Mutating a minibinder against Ribonuclease VapC

The target was Ribonuclease VapC from Oxalobacteraceae.

Target sequence: MALILFDTNIFIDMLNGVHAATVELGHYDEPAISVITYMELRSGEISHPSDKPILDAVLSEFTVLQLDPQIVEYSIAIRGSGLVTPPKIKLPDAIIAATALSYGIPLVTRNTRDFTSARIAIHVPYDYDSNTGTTSNIQAPYSVPTTAGDPPLPRIP

Starting binder sequence: MKLPKEDREKLIVLVLIKYFKEEKGISKEAFLEEYKKYYEAQGKDWDALLKRLEKSDGFKEDD

Backbone model:
Amino acid sequence: MALILFDTNIFIDMLNGVHAATVELGHYDEPAISVITYMELRSGEISHPSDKPILDAVLSEFTVLQLDPQIVEYSIAIRGSGLVTPPKIKLPDAIIAATALSYGIPLVTRNTRDFTSARIAIHVPYDYDSNTGTTSNIQAPYSVPTTAGDPPLPRIP
Amino acid sequence: MKLPKEDREKLIVLVLIKYFKEEKGISKEAFLEEYKKYYEAQGKDWDALLKRLEKSDGFKEDD
Repeated sequence: MALILFDTNIFIDMLNGVHAATVELGHYDEPAISVITYMELRSGEISHPSDKPILDAVLSEFTVLQLDPQIVEYSIAIRGSGLVTPPKIKLPDAIIAATALSYGIPLVTRNTRDFTSARIAIHVPYDYDSNTGTTSNIQAPYSVPTTAGDPPLPRIP
Repeated sequence: MKLPKEDREKLIVLVLIKYFKEEKGISKEAFLEEYKKYYEAQGKDWDALLKRLEKSDGFKEDD
């Protein structure tokens, strides 16, 4: 099975009791995050220690993808393009998009707007309205094509 | 090196049942009722997950 990349907000949704996020996080054989997401989640444990057992369980089988020169160059390009042509993209999001681009893998996120210029495959598992606590537009998990003539497999970390 | 996906799903649910009971006062039964809705809405087999949970040490004792 190919890797699939999650953004940080899916984990935050899970920690806030958004069960659609939790189901998505547990579904895949080869789940991955950027090292940036890893740092954000683990640093959040300092102010919210009760998150640690949950994150330990969820992340136990995640591949943490490190920065490398290609990801850095893609991050520069994605971040810089957003500064010139809207929508603007924050550097952490540019790094996540660059990681998905470098590995040739889909990104699981609920924020398509932040990634419209990144030329990566996006999977949106649900919509979430934090003002009402409402989850909507639930989607089945992403399926990677397996037929003859499929694109080459993504790089292995 | 890695746990099978099915064992990871089970582990996550067990940890969240404990967390929501201790931090939010949500019973195991209430948690599972809500979780089932989303699990099935995403096209997944709830009965299979529930069977794995019921075979887990301590699941019935988390009440």

Every structure and every effect on binding described here came from computation, so each is a presumably sensible estimate and none is a measurement.

The first variant made the binder mutations L16M and Q42A, and was predicted to bind better than the starting design. In the binder's first helix, L16 had rested against target T22 and I54; the longer, more flexible methionine kept I54 and reached target M14 in place of T22. In the second helix, Q42 had contacted target V23 and I138 and hydrogen-bonded to target E24, whereas alanine only grazed the area. Methionine may have fitted the hydrophobic surface better, or alanine may have relieved crowding, but their effects could not be separated. Both were carried forward in the best design so far.

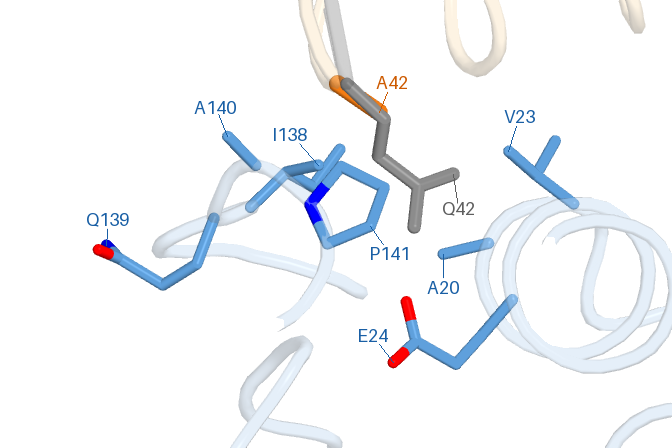
Q42A beside target V23, E24 and I138, with the old side chain in gray, the new one in orange and the target's residues in blue. The close-ups each come from a single predicted structure, whose polar contacts are dashed; some don't hold up in repeat predictions, and the text doesn't count them.

With K2R, K5R and A41G, predicted binding was about the same, and the mutations were not kept. In the binder's opening loop, R2 retained the salt bridge to target E30 and added hydrogen bonds to target T63 and the backbone of D29 and E61. R5, in the first helix, gained a salt bridge to target D29, while G41, in the second, almost lost contact with target I138. The extra polar contacts brought no net benefit, perhaps because exposed charged groups already interact well with water.

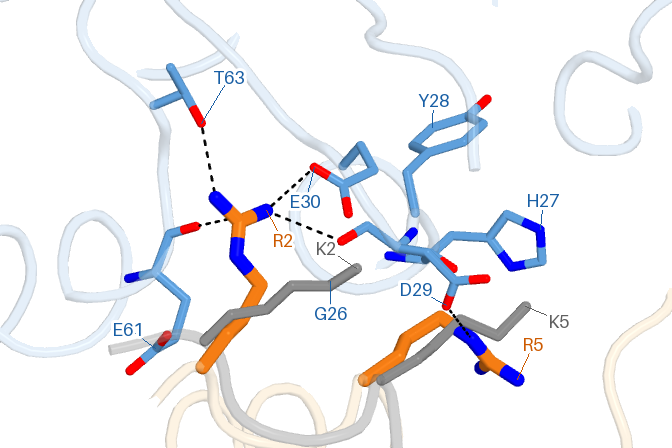
K2R and K5R with target H27, D29, E30, E61 and T63.

Combining K5R, L11N and I12F also left predicted affinity essentially unchanged. I12 had touched only target V58, and the larger phenylalanine spread across target L25, G26, V58 and E61. N11, like the leucine before it, only brushed target A57. R5 again paired with target D29, while binder R8 lost its hydrogen bond to that residue's backbone. Gains and losses may have cancelled.

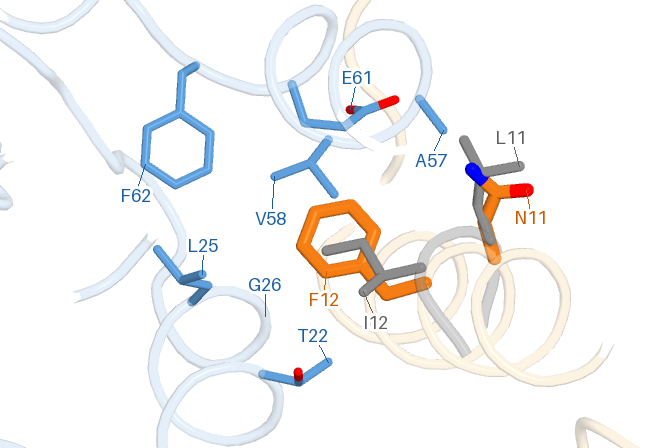
I12F and L11N with target L25, G26, A57, V58 and E61.

The variant carrying R8G, F20L and A42V was predicted to bind far worse. It could not be placed reliably on the target, leaving only the old contacts to interpret. R8 had hydrogen-bonded to the backbone of target Y28 and D29, and F20 had lain against target G17 and H19. Glycine cannot make those side-chain bonds and tends to destabilize helices, but losing the ring at 20 or adding a branched side chain at 42 could also have been responsible.

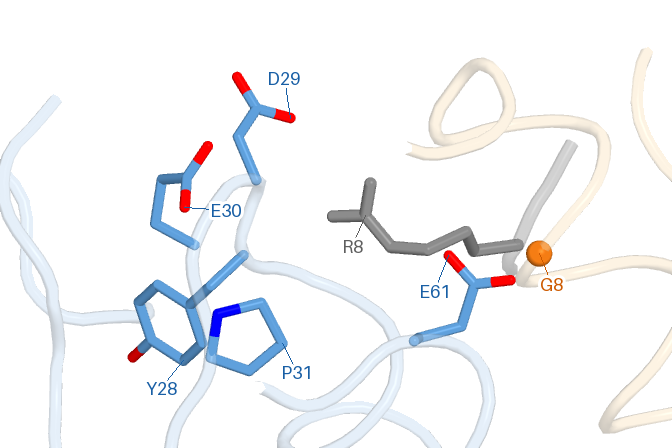
R8G with target Y28, D29 and E61.

Predicted binding was weaker with M1Y, Y35L and Y38F. Binder position 1 made no lasting contact in either form, and F38 preserved the tyrosine's contacts with target H19, A20, T135 and I138. The clearest difference was in the second helix at 35, where tyrosine had covered target H19, T22 and V23 and leucine reached only H19. That smaller footprint was a plausible cause.

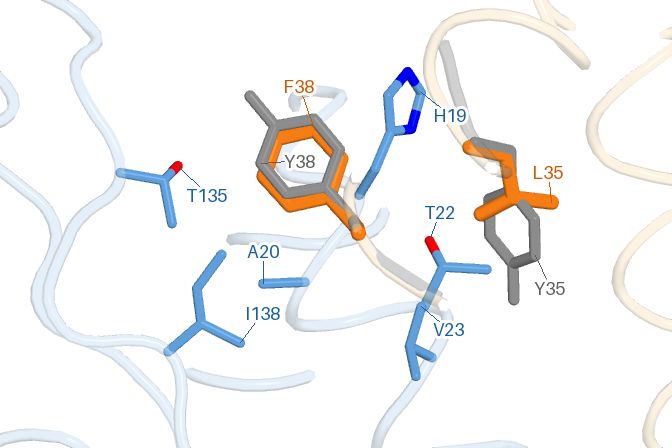
Y38F and Y35L with target H19, A20, T22, V23 and I138.

K5R together with E9V weakened the modelled interaction. R5 made its salt bridge to target D29, and V9 sat against target G26 as the glutamate had. Elsewhere, binder R8 lost its bond to the backbone of target D29, and binder M16 left target M14. Since K5R had appeared in neutral variants, suspicion fell on valine, whose branching near the backbone suits a helix poorly.

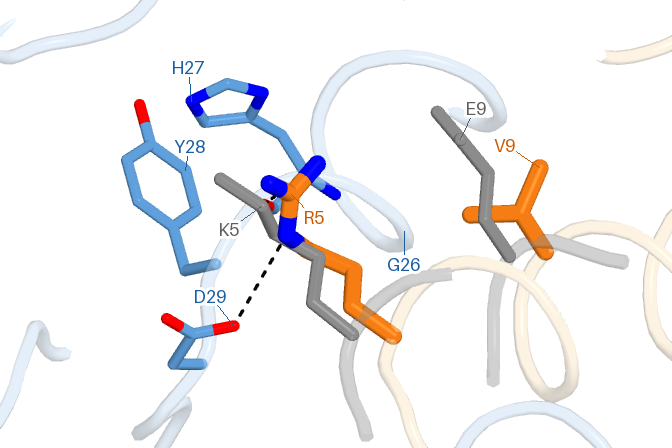
K5R and E9V with target G26, H27, Y28 and D29.

Predicted affinity fell sharply with K5F, E23L and Y35D. F5 leaned on target H27 but lacked the lysine's hydrogen bond to that backbone and its contacts with target Y28 and D29. L23, in the first helix, only skimmed target S50, which the glutamate had contacted. D35 hydrogen-bonded to target H19 but gave up T22 and V23. A short, charged side chain was probably a poor substitute for a ring on this partly hydrophobic patch, though the other mutations may have contributed.

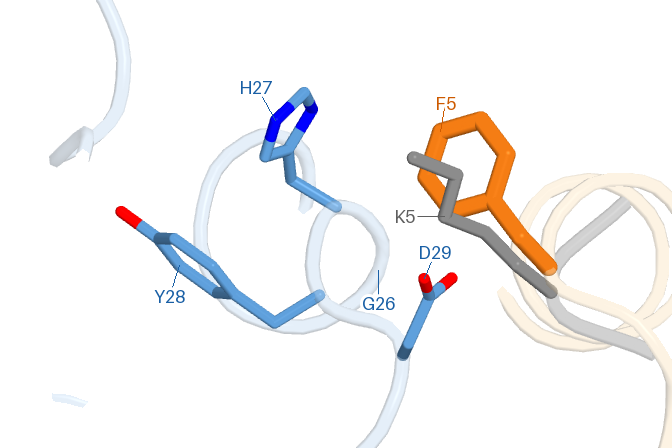
K5F with target H27, Y28 and D29.

E34G and Y35S likewise made predicted binding much weaker. G34 nearly lost the glutamate's contact with target H19, and S35 formed hydrogen bonds to H19 while leaving target T22 and V23 uncovered. Binder F20 also came away from H19. Again, hydrogen bonding did not appear to replace a broad aromatic surface, and glycine may also have loosened the second helix.

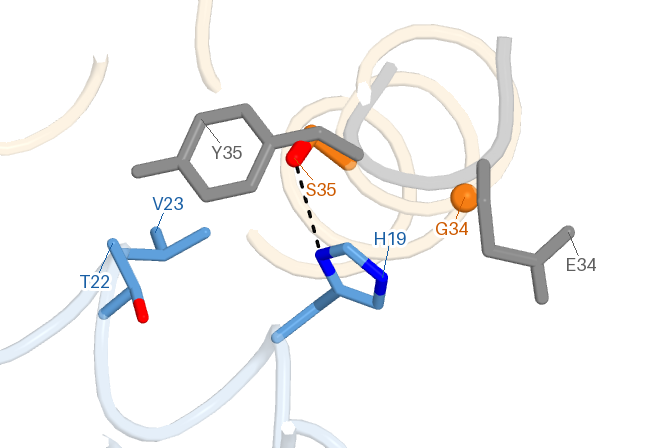
Y35S and E34G with target H19, T22 and V23.

The pair Y19F and E34S made no appreciable difference to the modelled interaction. Binder F19, in the first helix, lay against target I54 just as the tyrosine had, and S34 had only a faint contact with target H19. Neither the hydroxyl at 19 nor the glutamate at 34 seemed essential.

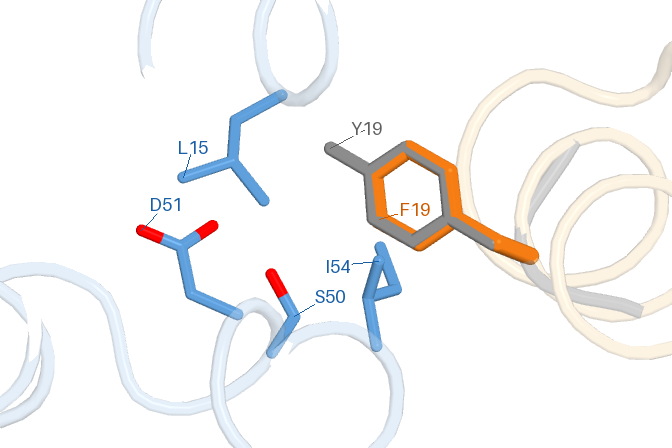
Y19F with target L15, S50, D51 and I54.

With L11K and A41I, predicted affinity held steady. K11 made closer contact with target A57 than leucine had and hydrogen-bonded to target S60, while I41 touched target I138 as alanine had. Binder R8 lost its bond to the backbone of target D29. Positions 11 and 41 appeared to accept quite different side chains.

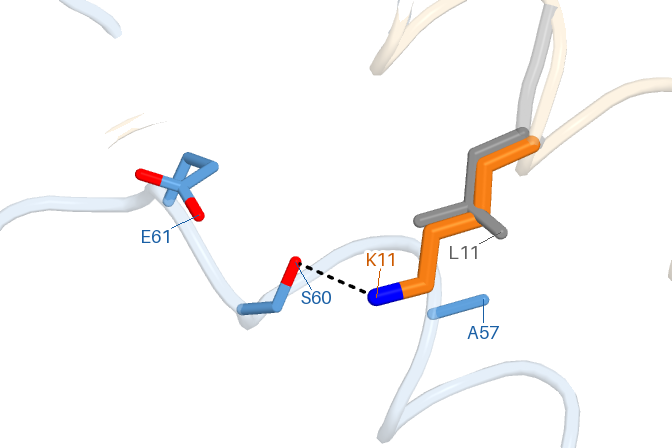
L11K with target A57, S60 and E61.

A variant with K5R, Y35F and K44R was predicted to bind about as well as the best design so far. R5 added its usual salt bridge, and R44, in the loop after the second helix, kept the hydrogen bond to target H27 while trading target V23 for P141. F35 retained the contacts with target H19, T22 and V23. Set beside the leucine, aspartate and serine variants, this suggested that the ring was the useful part of Y35.

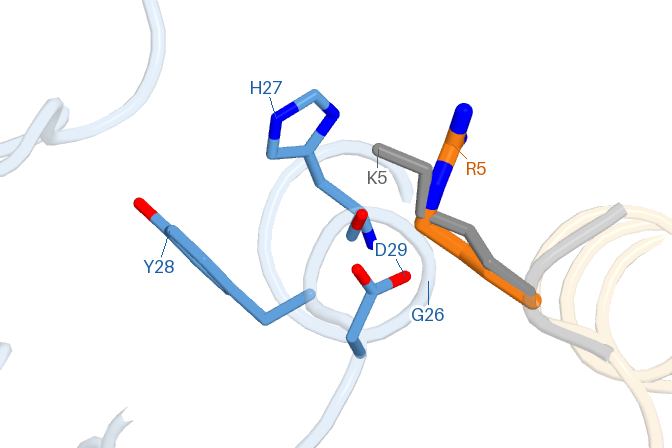
K5R with target H27, Y28 and D29.

The modelled interaction became far weaker with K5R, F31M and A42D, and no dependable bound structure emerged. F31, in the second helix, had rested on target H19, and A42 had sat at the edge of contact with target V23 and the loop from I138 to P141. K5R had been tolerated before, so the likelier causes were the lost ring at 31 or a charge placed near hydrophobic residues at 42.

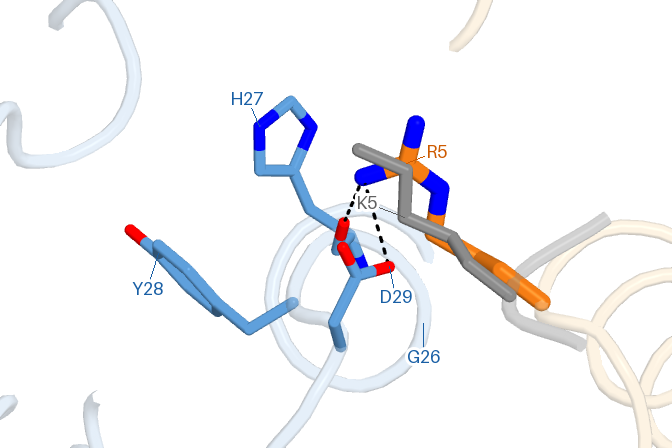
K5R beside the target stretch from G26 to D29.

F31K with E34R caused a large fall in predicted affinity. Both original residues had contacted target H19, and the variant's placement was too uncertain to show new contacts. Because serine had been tolerated at 34, replacing the hydrophobic F31 with a charge was a reasonable suspect, although the charge reversal at 34 could not be excluded.

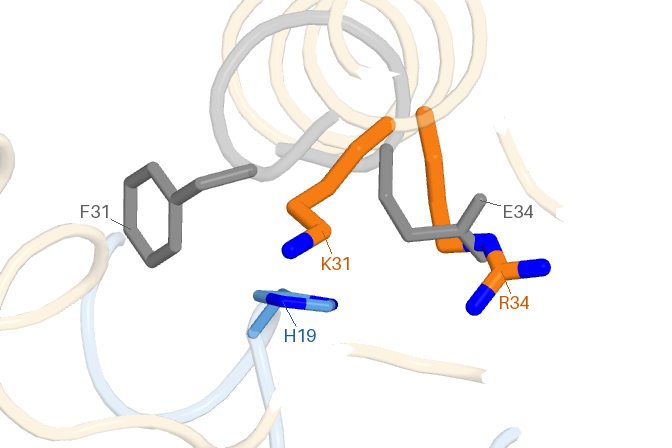
E34R and F31K with target H19.

Y19M and A42H gave a variant predicted to bind worse. M19 kept the contact with target I54, while H42 pressed against target V23 and I138 and gained hydrogen bonds to the backbone of target A20 and Q139. Meanwhile, binder R8 lost its bond to target D29, binder M16 left target I54, and binder Y38 left target T135. The larger residue at 42 may have made its own contacts at the price of shifting the rest of the binder.

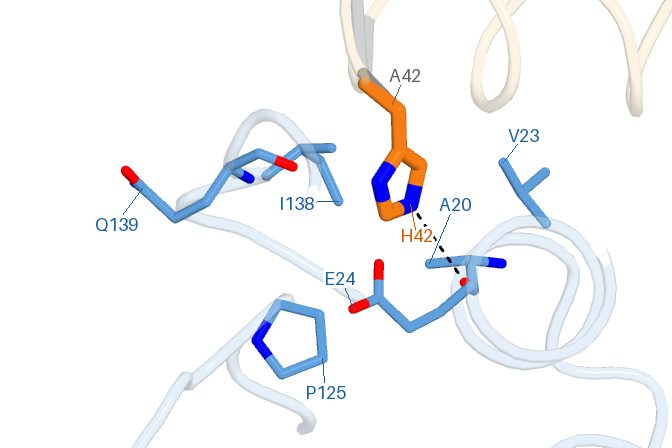
A42H with target A20, V23, I138 and Q139.

Predicted binding was far weaker for Y35K, A42L and K44R, with no trustworthy arrangement of the complex. K44R had been part of a neutral variant. The other mutations removed the ring that covered target H19, T22 and V23 and enlarged position 42. Both kinds of change had accompanied earlier losses, and either could have explained this one.

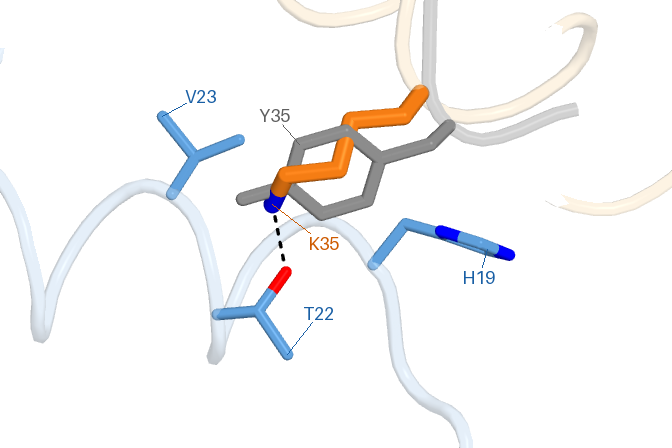
Y35K with target H19, T22 and V23.

With K2Y, E9Q and L11I, predicted affinity fell. Y2 gave up the salt bridge to target E30 and only glanced off target E61. Q9 added a hydrogen bond to the backbone of target G26, and I11 remained marginal at target A57. Binder K5, though unchanged, lost its bond to target H27 and its contacts with Y28 and D29, suggesting that the binder's N-terminal end had loosened.

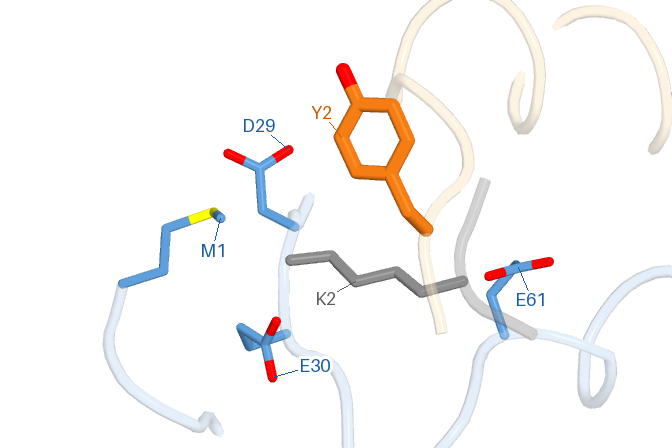
K2Y with target D29, E30 and E61.

K2R, K5R and Y19K left the modelled interaction about where it was. The arginines formed salt bridges with target E30 and D29. K19 kept the tyrosine's contact with target I54 and also reached target L15, hydrogen-bonding to its backbone. Binder R8 lost its bond to target D29 and binder M16 left target I54, which may have offset the gains. The best design so far still carried only L16M and Q42A.

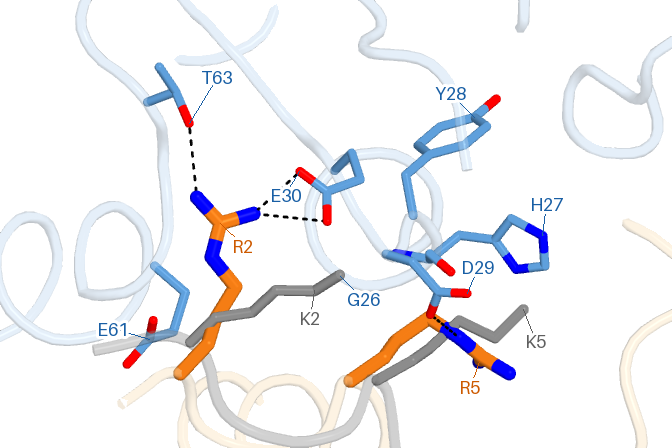
K5R and K2R with target H27, D29, E30, E61 and T63.

The combination of I12F, V15L and Y19K, all in the first helix, was predicted to bind better and was kept. F12 extended from target V58 to L25, G26, E61 and F62, while binder L15 kept the valine's contact with target A57 but not I54. K19 again lay along target L15 and I54 and bonded to the backbone of target L15, a role that suits lysine's long hydrocarbon stem and polar tip. Binder K2 exchanged its salt bridge for contacts with target E61 and F62. I12F and Y19K had each appeared in neutral variants and V15L was never tried alone, so no single mutation could take the credit.

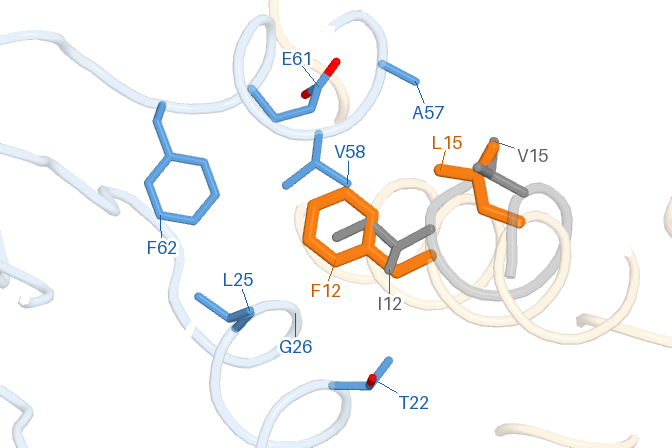
I12F and V15L with target L25, G26, A57, V58, E61 and F62.

This last variant was the best design overall, differing from the start by I12F, V15L, L16M, Y19K and Q42A. It had stronger predicted binding than the starting design, and its interface was modelled with confidence.

Final binder sequence: MKLPKEDREKLFVLLMIKKFKEEKGISKEAFLEEYKKYYEAAGKDWDALLKRLEKSDGFKEDD

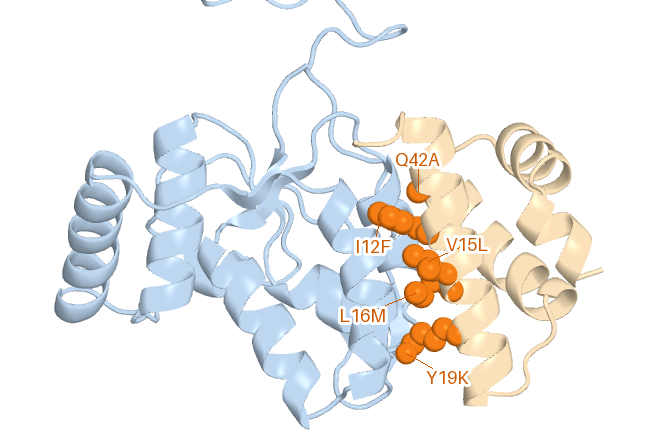
The whole final complex, with the target in pale blue, the binder in pale orange and the side chains that differ from the start as orange spheres.

Against this target, the predictions favor a binder whose first helix covers the hydrophobic surface formed by target M14, L15, L25, I54, A57, V58 and F62. The best combination was an aromatic ring at binder position 12, leucine at 15, methionine at 16 and lysine at 19. Nearer the N-terminus, they favor lysine or arginine at 2 and 5 and retaining R8, with the side chains at 5 and 8 bonding to the target backbone from H27 to D29. Around target H19, they favor keeping binder F20 and F31, with tyrosine or phenylalanine at 35 to reach target T22 and V23 as well. Binder position 38 was aromatic throughout, and 42 did best as a small alanine.

The changes to avoid, with the caution that all came alongside other mutations, are a non-aromatic residue at 20, 31 or 35, anything larger than alanine at 42, loss of the positive side chains at 2, 5 or 8, and replacement of E9. Positions 11 and 41 appear more forgiving. Extra hydrogen bonds and salt bridges often failed to raise predicted affinity, so the predictions favor preserving broad aromatic and hydrophobic contact over trading it for a new polar bond.